User: The target is ETFB lysine methyltransferase from Obtectomera.

Target sequence: MRGVFSRGPPYTHLCSTYILDNAAIIKNRSVLDVGCGCGAGAIAAAMSNARTVVANDIDPFAVMATNINAELNKTKVETSTEDYIGKSCDDFDVILIGDMFYDEEFASILFAWLNRLSADNKMILIGDPGRHGLTEGRRSQMTLLASYELPQETRDENNGFTHTTVWRLNKL

Starting minibinder: MPSESIRKFEAVVGRPDASIEEIEEALLEVVRNDDPEEVFEAALRLYEKFKKRNPKAARLLDYFLDDFDFMYRRRNR

Predicted starting complex, target first:
Amino acid sequence: MRGVFSRGPPYTHLCSTYILDNAAIIKNRSVLDVGCGCGAGAIAAAMSNARTVVANDIDPFAVMATNINAELNKTKVETSTEDYIGKSCDDFDVILIGDMFYDEEFASILFAWLNRLSADNKMILIGDPGRHGLTEGRRSQMTLLASYELPQETRDENNGFTHTTVWRLNKL
Amino acid sequence: MPSESIRKFEAVVGRPDASIEEIEEALLEVVRNDDPEEVFEAALRLYEKFKKRNPKAARLLDYFLDDFDFMYRRRNR
């Protein structure tokens, strides 16, 4: 088998390892992956027997790649370029949030939205490599589910990020 | 020797007027018809060959390659 090669930062795979290792939280649930990137989180949800999966990113190249990657992995994943931020997401039980806490103003908007979804009984999973927008105050409102060490080769490519963490937003 | 689907994909990414939809469809055909390790090698080679000449293809391939290394290999470890 050829040696491992990683093209992109492994923190773009944020929740996927946790989901694969804990499939029961996904099984038979409707899943929306906001900021899906290459599709790893959505594909992990489909592999974990979600009832439905929508992979969402405003970048059309991300959703095109997700469709192709889902095909390669023999999974059913629907894609969307719709902007879901601020919406009620009535069709979904579980919301996966990728690496989106990169600045304070956006992080504030995002967190307010996610709290509204959590109050409406959505399960919110957040993956983060240590972005500034995921402050101590915001972390105190979440439960750490897992921390995964990044492979050495990808840590060098990712400007010093060493781990990715997975959180669940606390239900109010 | 590259397969017909891989040769067709290379031809598509080599055309300056190819749409992102054409590039997507050609890569889907590769994924459907070729061994996943051969698909990875072809995608990486074409990314390196065309990244400056076809930024659309490079962007799509960058996302594609990112998932292959992580998701495919985890499933098949």

All structures and binding changes here are computed predictions, not measurements.

The first step makes E24D, L65I and D69E. Binder E24 rests on target M64 and I68, L65 on target R7, and D69 lies near the like-charged target E153. Do these mutations reduce predicted affinity?

Advisor: Yes, they reduce it, so the starting design remains the reference, the best so far. Binder E69 gains a salt bridge to target R155, but D24 loses target I68 and I65 only grazes target R7 and R155. The lost packing may outweigh the new charge pair.

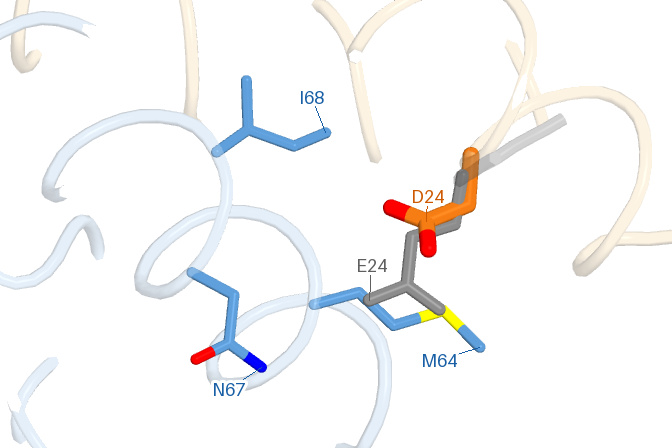
E24D beside target M64, N67 and I68, with the old side chain gray, the new one orange and target residues blue. The close-ups each come from a single predicted structure, whose polar contacts are dashed; the description keeps to bonds found in a majority of the models.

User: Next come Y47Q, R59K and D67V. Binder Y47 has no stable contact, R59 meets target D59 and F61, and D67 touches target C38 and N69. A help, a hindrance, or neither?

Advisor: A large hindrance to predicted binding. Binder K59 preserves its contacts, Q47 hydrogen-bonds to target R7, and V67 adds target A40, so the contacts don't explain it. Valine's poor fit in helices might contribute.

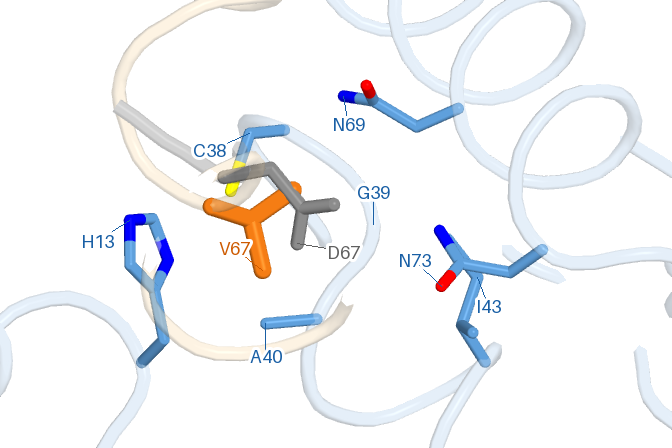
D67V among target C38, A40, N69 and N73.

User: Give me a call on E41D, at a helix 3 position without lasting target contact: keep, cut, or indifferent?

Advisor: Indifferent; modelled binding is flat, and the reference stands. The shorter acid finds no partner either, which probably explains why.

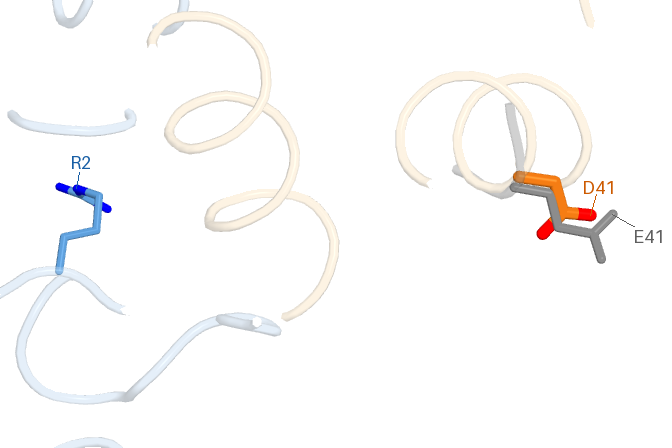
E41D with target R2.

User: Binder L44, in the same helix, also lacks a regular target partner. Does L44V reduce affinity?

Advisor: No, predicted affinity stays about the same, and the mutation is left out. Valine doesn't engage the target either, and the binder apparently tolerates the smaller side chain.

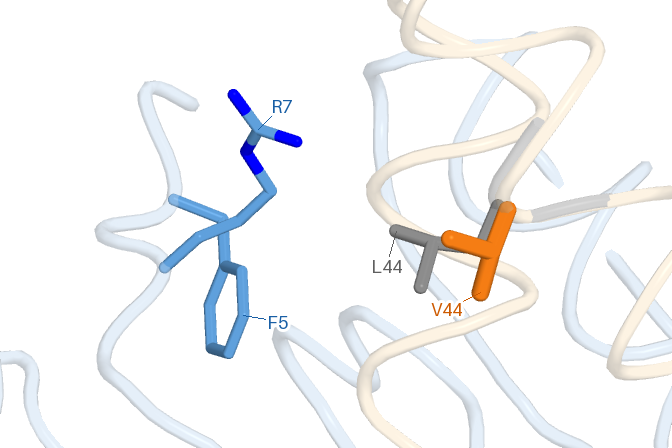
L44V with target F5 and R7.

User: What is your verdict on E21L, E37R and F64L? Binder E21 brushes target M64, E37 has no stable contact, and F64 in helix 4 lies against target I68, N69 and L72.

Advisor: A major hindrance, by prediction. Contacts at binder 21 and 37 hardly change, but L64 holds only target I68, and other helix 4 contacts slip. Leucine may be too small to replace the ring, though its effect isn't isolated.

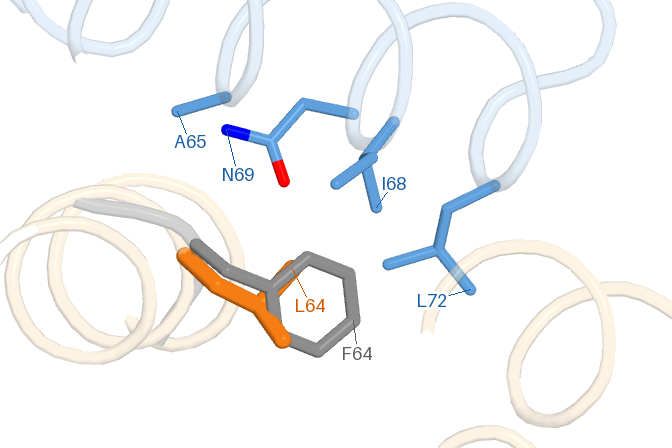
F64L beside target A65, I68, N69 and L72.

User: Binder D62 forms a salt bridge with target R7. Is D62E a keep, a cut, or indifferent?

Advisor: Indifferent; computed binding holds level, so D62 stays. Glutamate loses the bridge, suggesting that this pair contributes little.

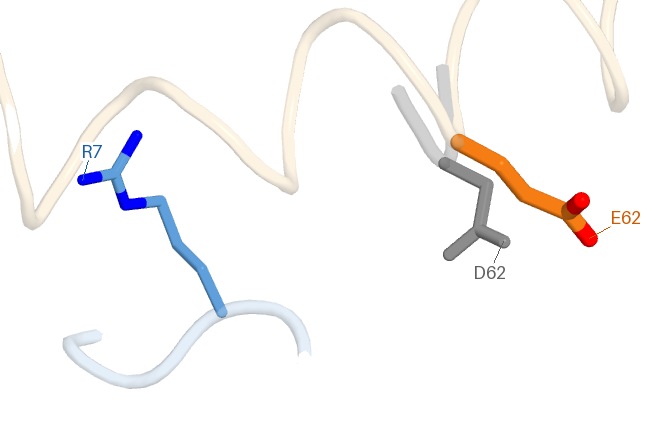
D62E with target R7.

User: Binder L27, in helix 2, touches target I68, while binder F40 and E41 make no consistent contact. Do L27Y, F40L and E41P reduce affinity?

Advisor: Yes, predicted affinity falls sharply. Binder Y27 still meets target I68 and L40 reaches target V4, but binder L28 and V31 lose their packing against target E71. Tyrosine might crowd helix 2, or proline might disrupt helix 3.

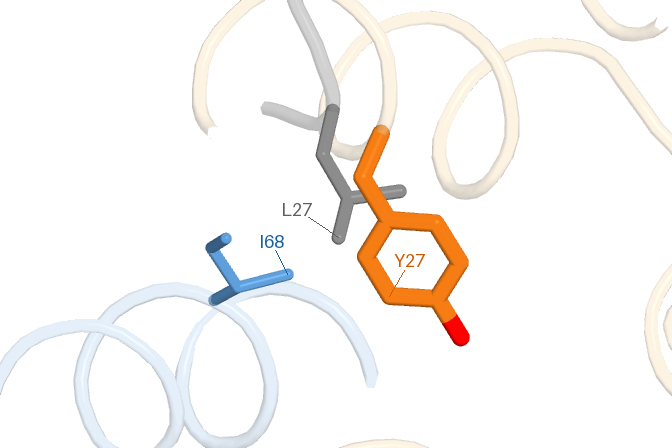
L27Y beside target I68.

User: Binder R75 leans on target M47 and hydrogen-bonds to target N73. Does R75I help, hinder, or neither?

Advisor: Neither, really, in the predictions, so it isn't adopted. Isoleucine retains target M47 but cannot make the hydrogen bond, which therefore seems dispensable.

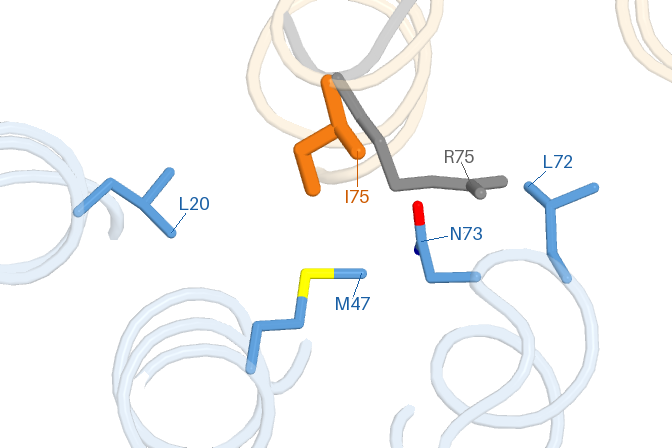
R75I with target L20, M47, L72 and N73.

User: Binder D69, in helix 4, sits near the acidic target E153. What is your call on D69L?

Advisor: Keep; predicted binding improves, and this becomes the reference. Leucine has no stable target contact here, while binder F70 gains target P10 and binder M71 loses target A44. The likely benefit is relief of charge repulsion, as leucine removes a negative charge that the earlier D69E retains.

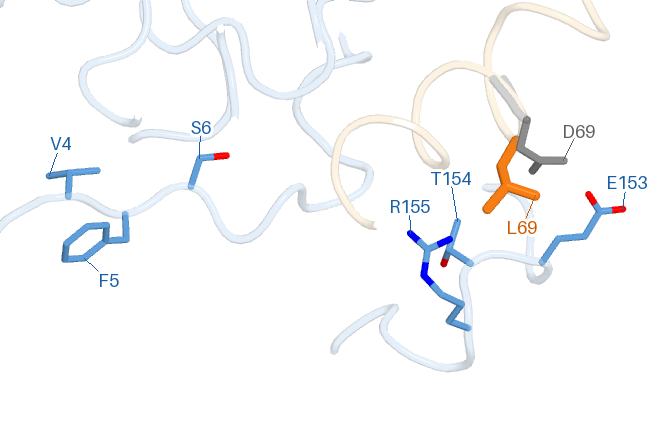
D69L with target F5, E153 and R155.

User: Binder P36 touches target L72, and L60 covers target M64, A65 and I68. Binder Y63 nestles among target G37, C38, F61, A62 and A65, hydrogen-bonding to target D59 and the S6 backbone. Do P36L, L60F and Y63N reduce affinity?

Advisor: Yes, predicted affinity drops far below the new reference. No reliable binding pose emerges, so new contacts can't be read. Asparagine may underfill the tyrosine's site, and phenylalanine may crowd the leucine's.

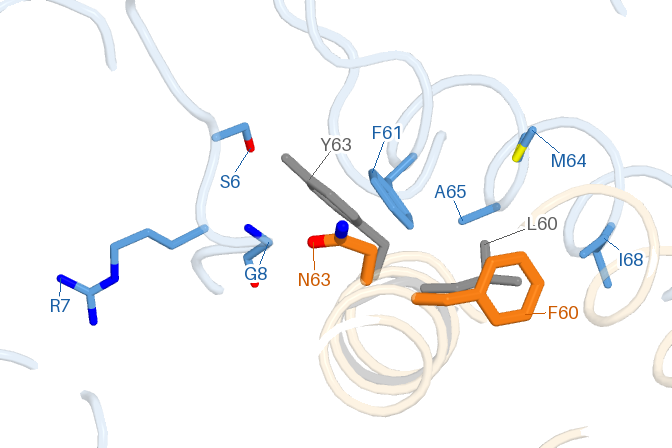
Y63N and L60F, overlaid on the earlier design's pose, with target S6, F61, M64, A65 and I68.

User: Your verdict on E24L, L27Q and L60Y? In the reference, binder E24 touches target M64, L27 touches target I68, and L60 meets both plus target A65.

Advisor: A severe predicted hindrance, with the binder's placement left uncertain. Polar glutamine and bulky tyrosine plausibly suit this hydrophobic patch poorly, but no single mutation can be blamed.

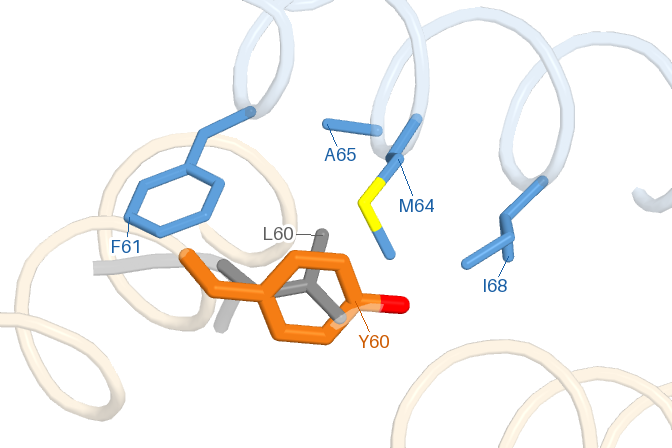
L60Y with target F61, M64, A65 and I68.

User: Now D62E, Y63L and R75W. Binder D62 grazes target R7, Y63 fills its site between target C38 and F61, and R75 meets target L20, M47 and N73. Keep, cut, or indifferent?

Advisor: Cut; modelled binding worsens. Binder W75 spreads onto target A40, I43 and A44, but L63 retains only target F61 and A65, without the hydrogen bonds. Binder E62 merely skims the target. Since D62E alone is neutral earlier, losing the tyrosine is the likeliest cause.

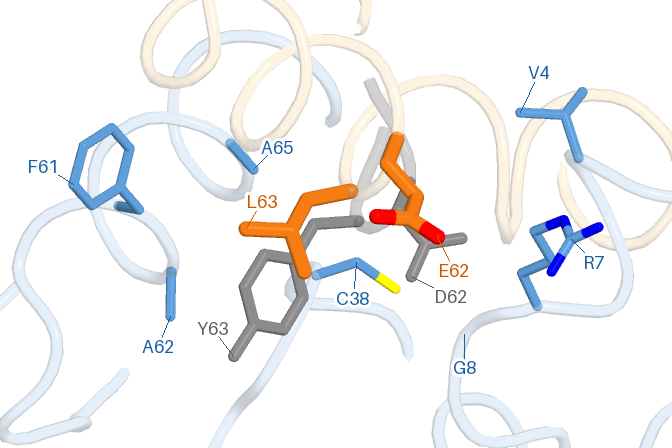
Y63L and D62E with target R7, C38, F61 and A65.

User: Do V31F, Y63F and D66M reduce affinity? Binder V31 lies against target E71 and L72, Y63 hydrogen-bonds to target S6 and D59, and D66 touches target C38.

Advisor: Yes, the predicted loss is large, and there is no dependable pose to inspect. The missing tyrosine hydroxyl could matter, as could added bulk at binder 31 or the lost acid at 66.

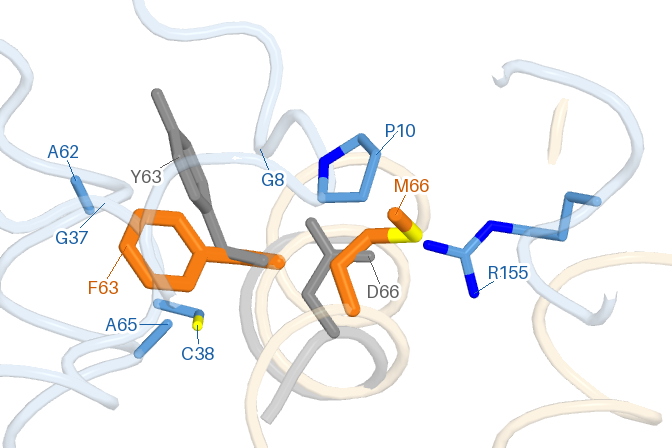
Y63F and D66M, overlaid on the earlier design's pose, with target P10, G37, C38 and A62.

User: Binder F64 rests on target I68, N69 and L72, with a backbone hydrogen bond to that asparagine. Is F64H a help, a hindrance, or neither?

Advisor: A large hindrance to computed binding, and the binder has no clear docking position. This single mutation isolates the site. Histidine is smaller and more polar, so, together with the F64L step, it suggests a need for a large hydrophobic ring.

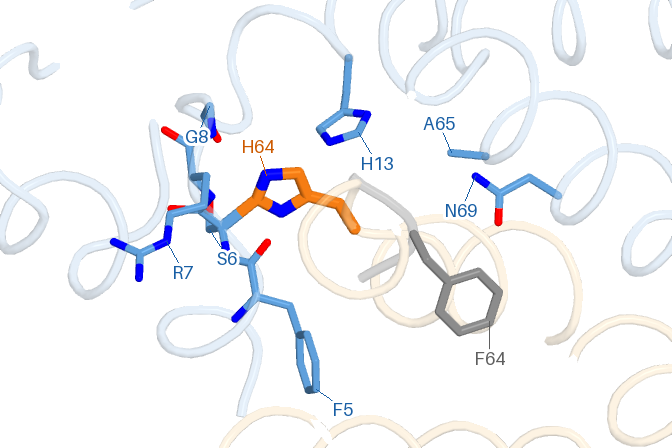
F64H with target F5, R7, H13, A65 and N69.

User: Binder D67 touches target C38 and N69 and hydrogen-bonds to target N73. Your call on D67L?

Advisor: Indifferent; expected binding is flat, and the reference keeps D67. The pose shifts, and leucine trades the hydrogen bond for contact with target A40, perhaps an even exchange. Losing this acid is thus unlikely by itself to explain the D67V step.

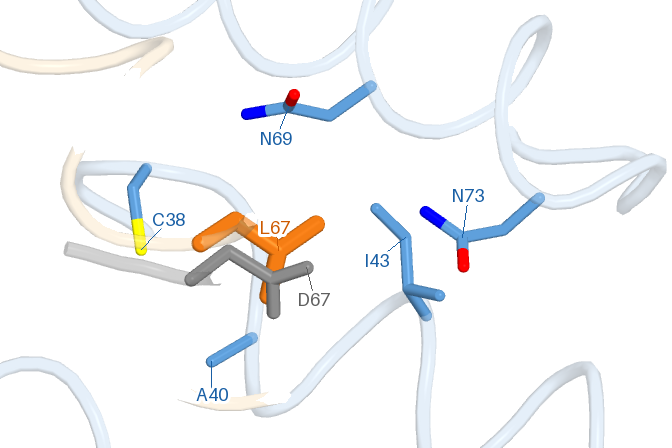
D67L among target C38, A40, I43, N69 and N73.

User: Binder P36 touches target L72, R73 has no stable contact, and R74 only brushes target T17 and P151. Do P36E, R73A and R74Y reduce affinity?

Advisor: No, they raise predicted affinity, giving a new reference. Binder Y74 lies across target T17, L20 and D21 and hydrogen-bonds to that aspartate. Binder A73 meets target P9, D66 gains a salt bridge to target R7, and E36 lets go of target L72. A closer fit at the end of helix 4 probably helps, though the credit belongs to the mutations jointly.

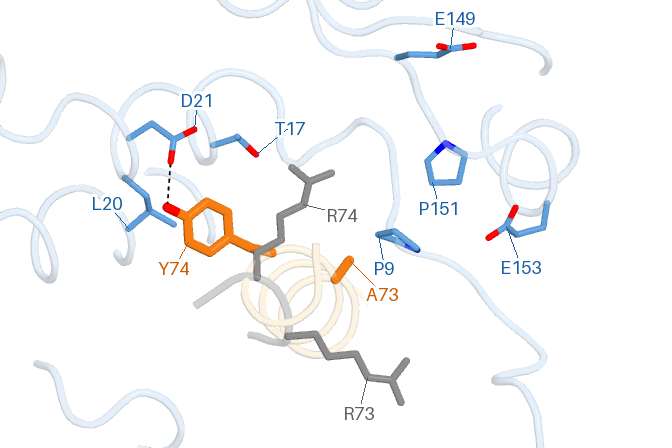
R74Y and R73A with target P9, T17, L20 and D21.

User: Which design is best overall?

Advisor: The one carrying P36E, D69L, R73A and R74Y, predicted to bind far better than the start: MPSESIRKFEAVVGRPDASIEEIEEALLEVVRNDDEEEVFEAALRLYEKFKKRNPKAARLLDYFLDDFLFMYAYRNR

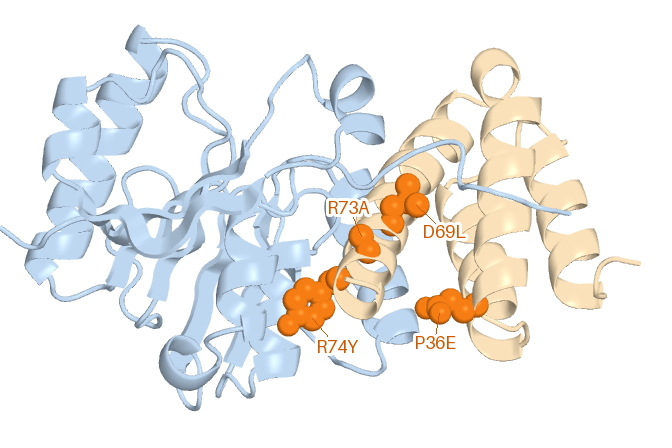
The final complex, with the target pale blue, the binder pale orange and side chains that differ from the start as orange spheres.

User: What does this target want from a binder?

Advisor: The predictions favor hydrophobic cover for the target helix bearing F61, M64, A65, I68 and L72. Binder I20, L27, L28, V31 and L60 supply aliphatic side chains, alongside the rings of Y63 and F64. The case for phenylalanine at 64 is the most direct. Tyrosine at 63 offers both packing and a hydrogen bond to target D59, though it is only ever replaced alongside other mutations. Binder R32 and R59 add salt bridges to target E71 and D59.

Further along helix 4, the predictions favor uncharged leucine at binder 69, which finally rests against the target loop from F5 to P9. They also favor small A73 and aromatic Y74, introduced together with E36. Binder positions 41, 44, 62, 67 and 75 tolerate the single mutations tried.

They disfavor an acid at binder 69, replacement of F64, and combinations that remove Y63 or put bulky rings at 27, 31 or 60. An added salt bridge or hydrogen bond does not guarantee better predicted binding.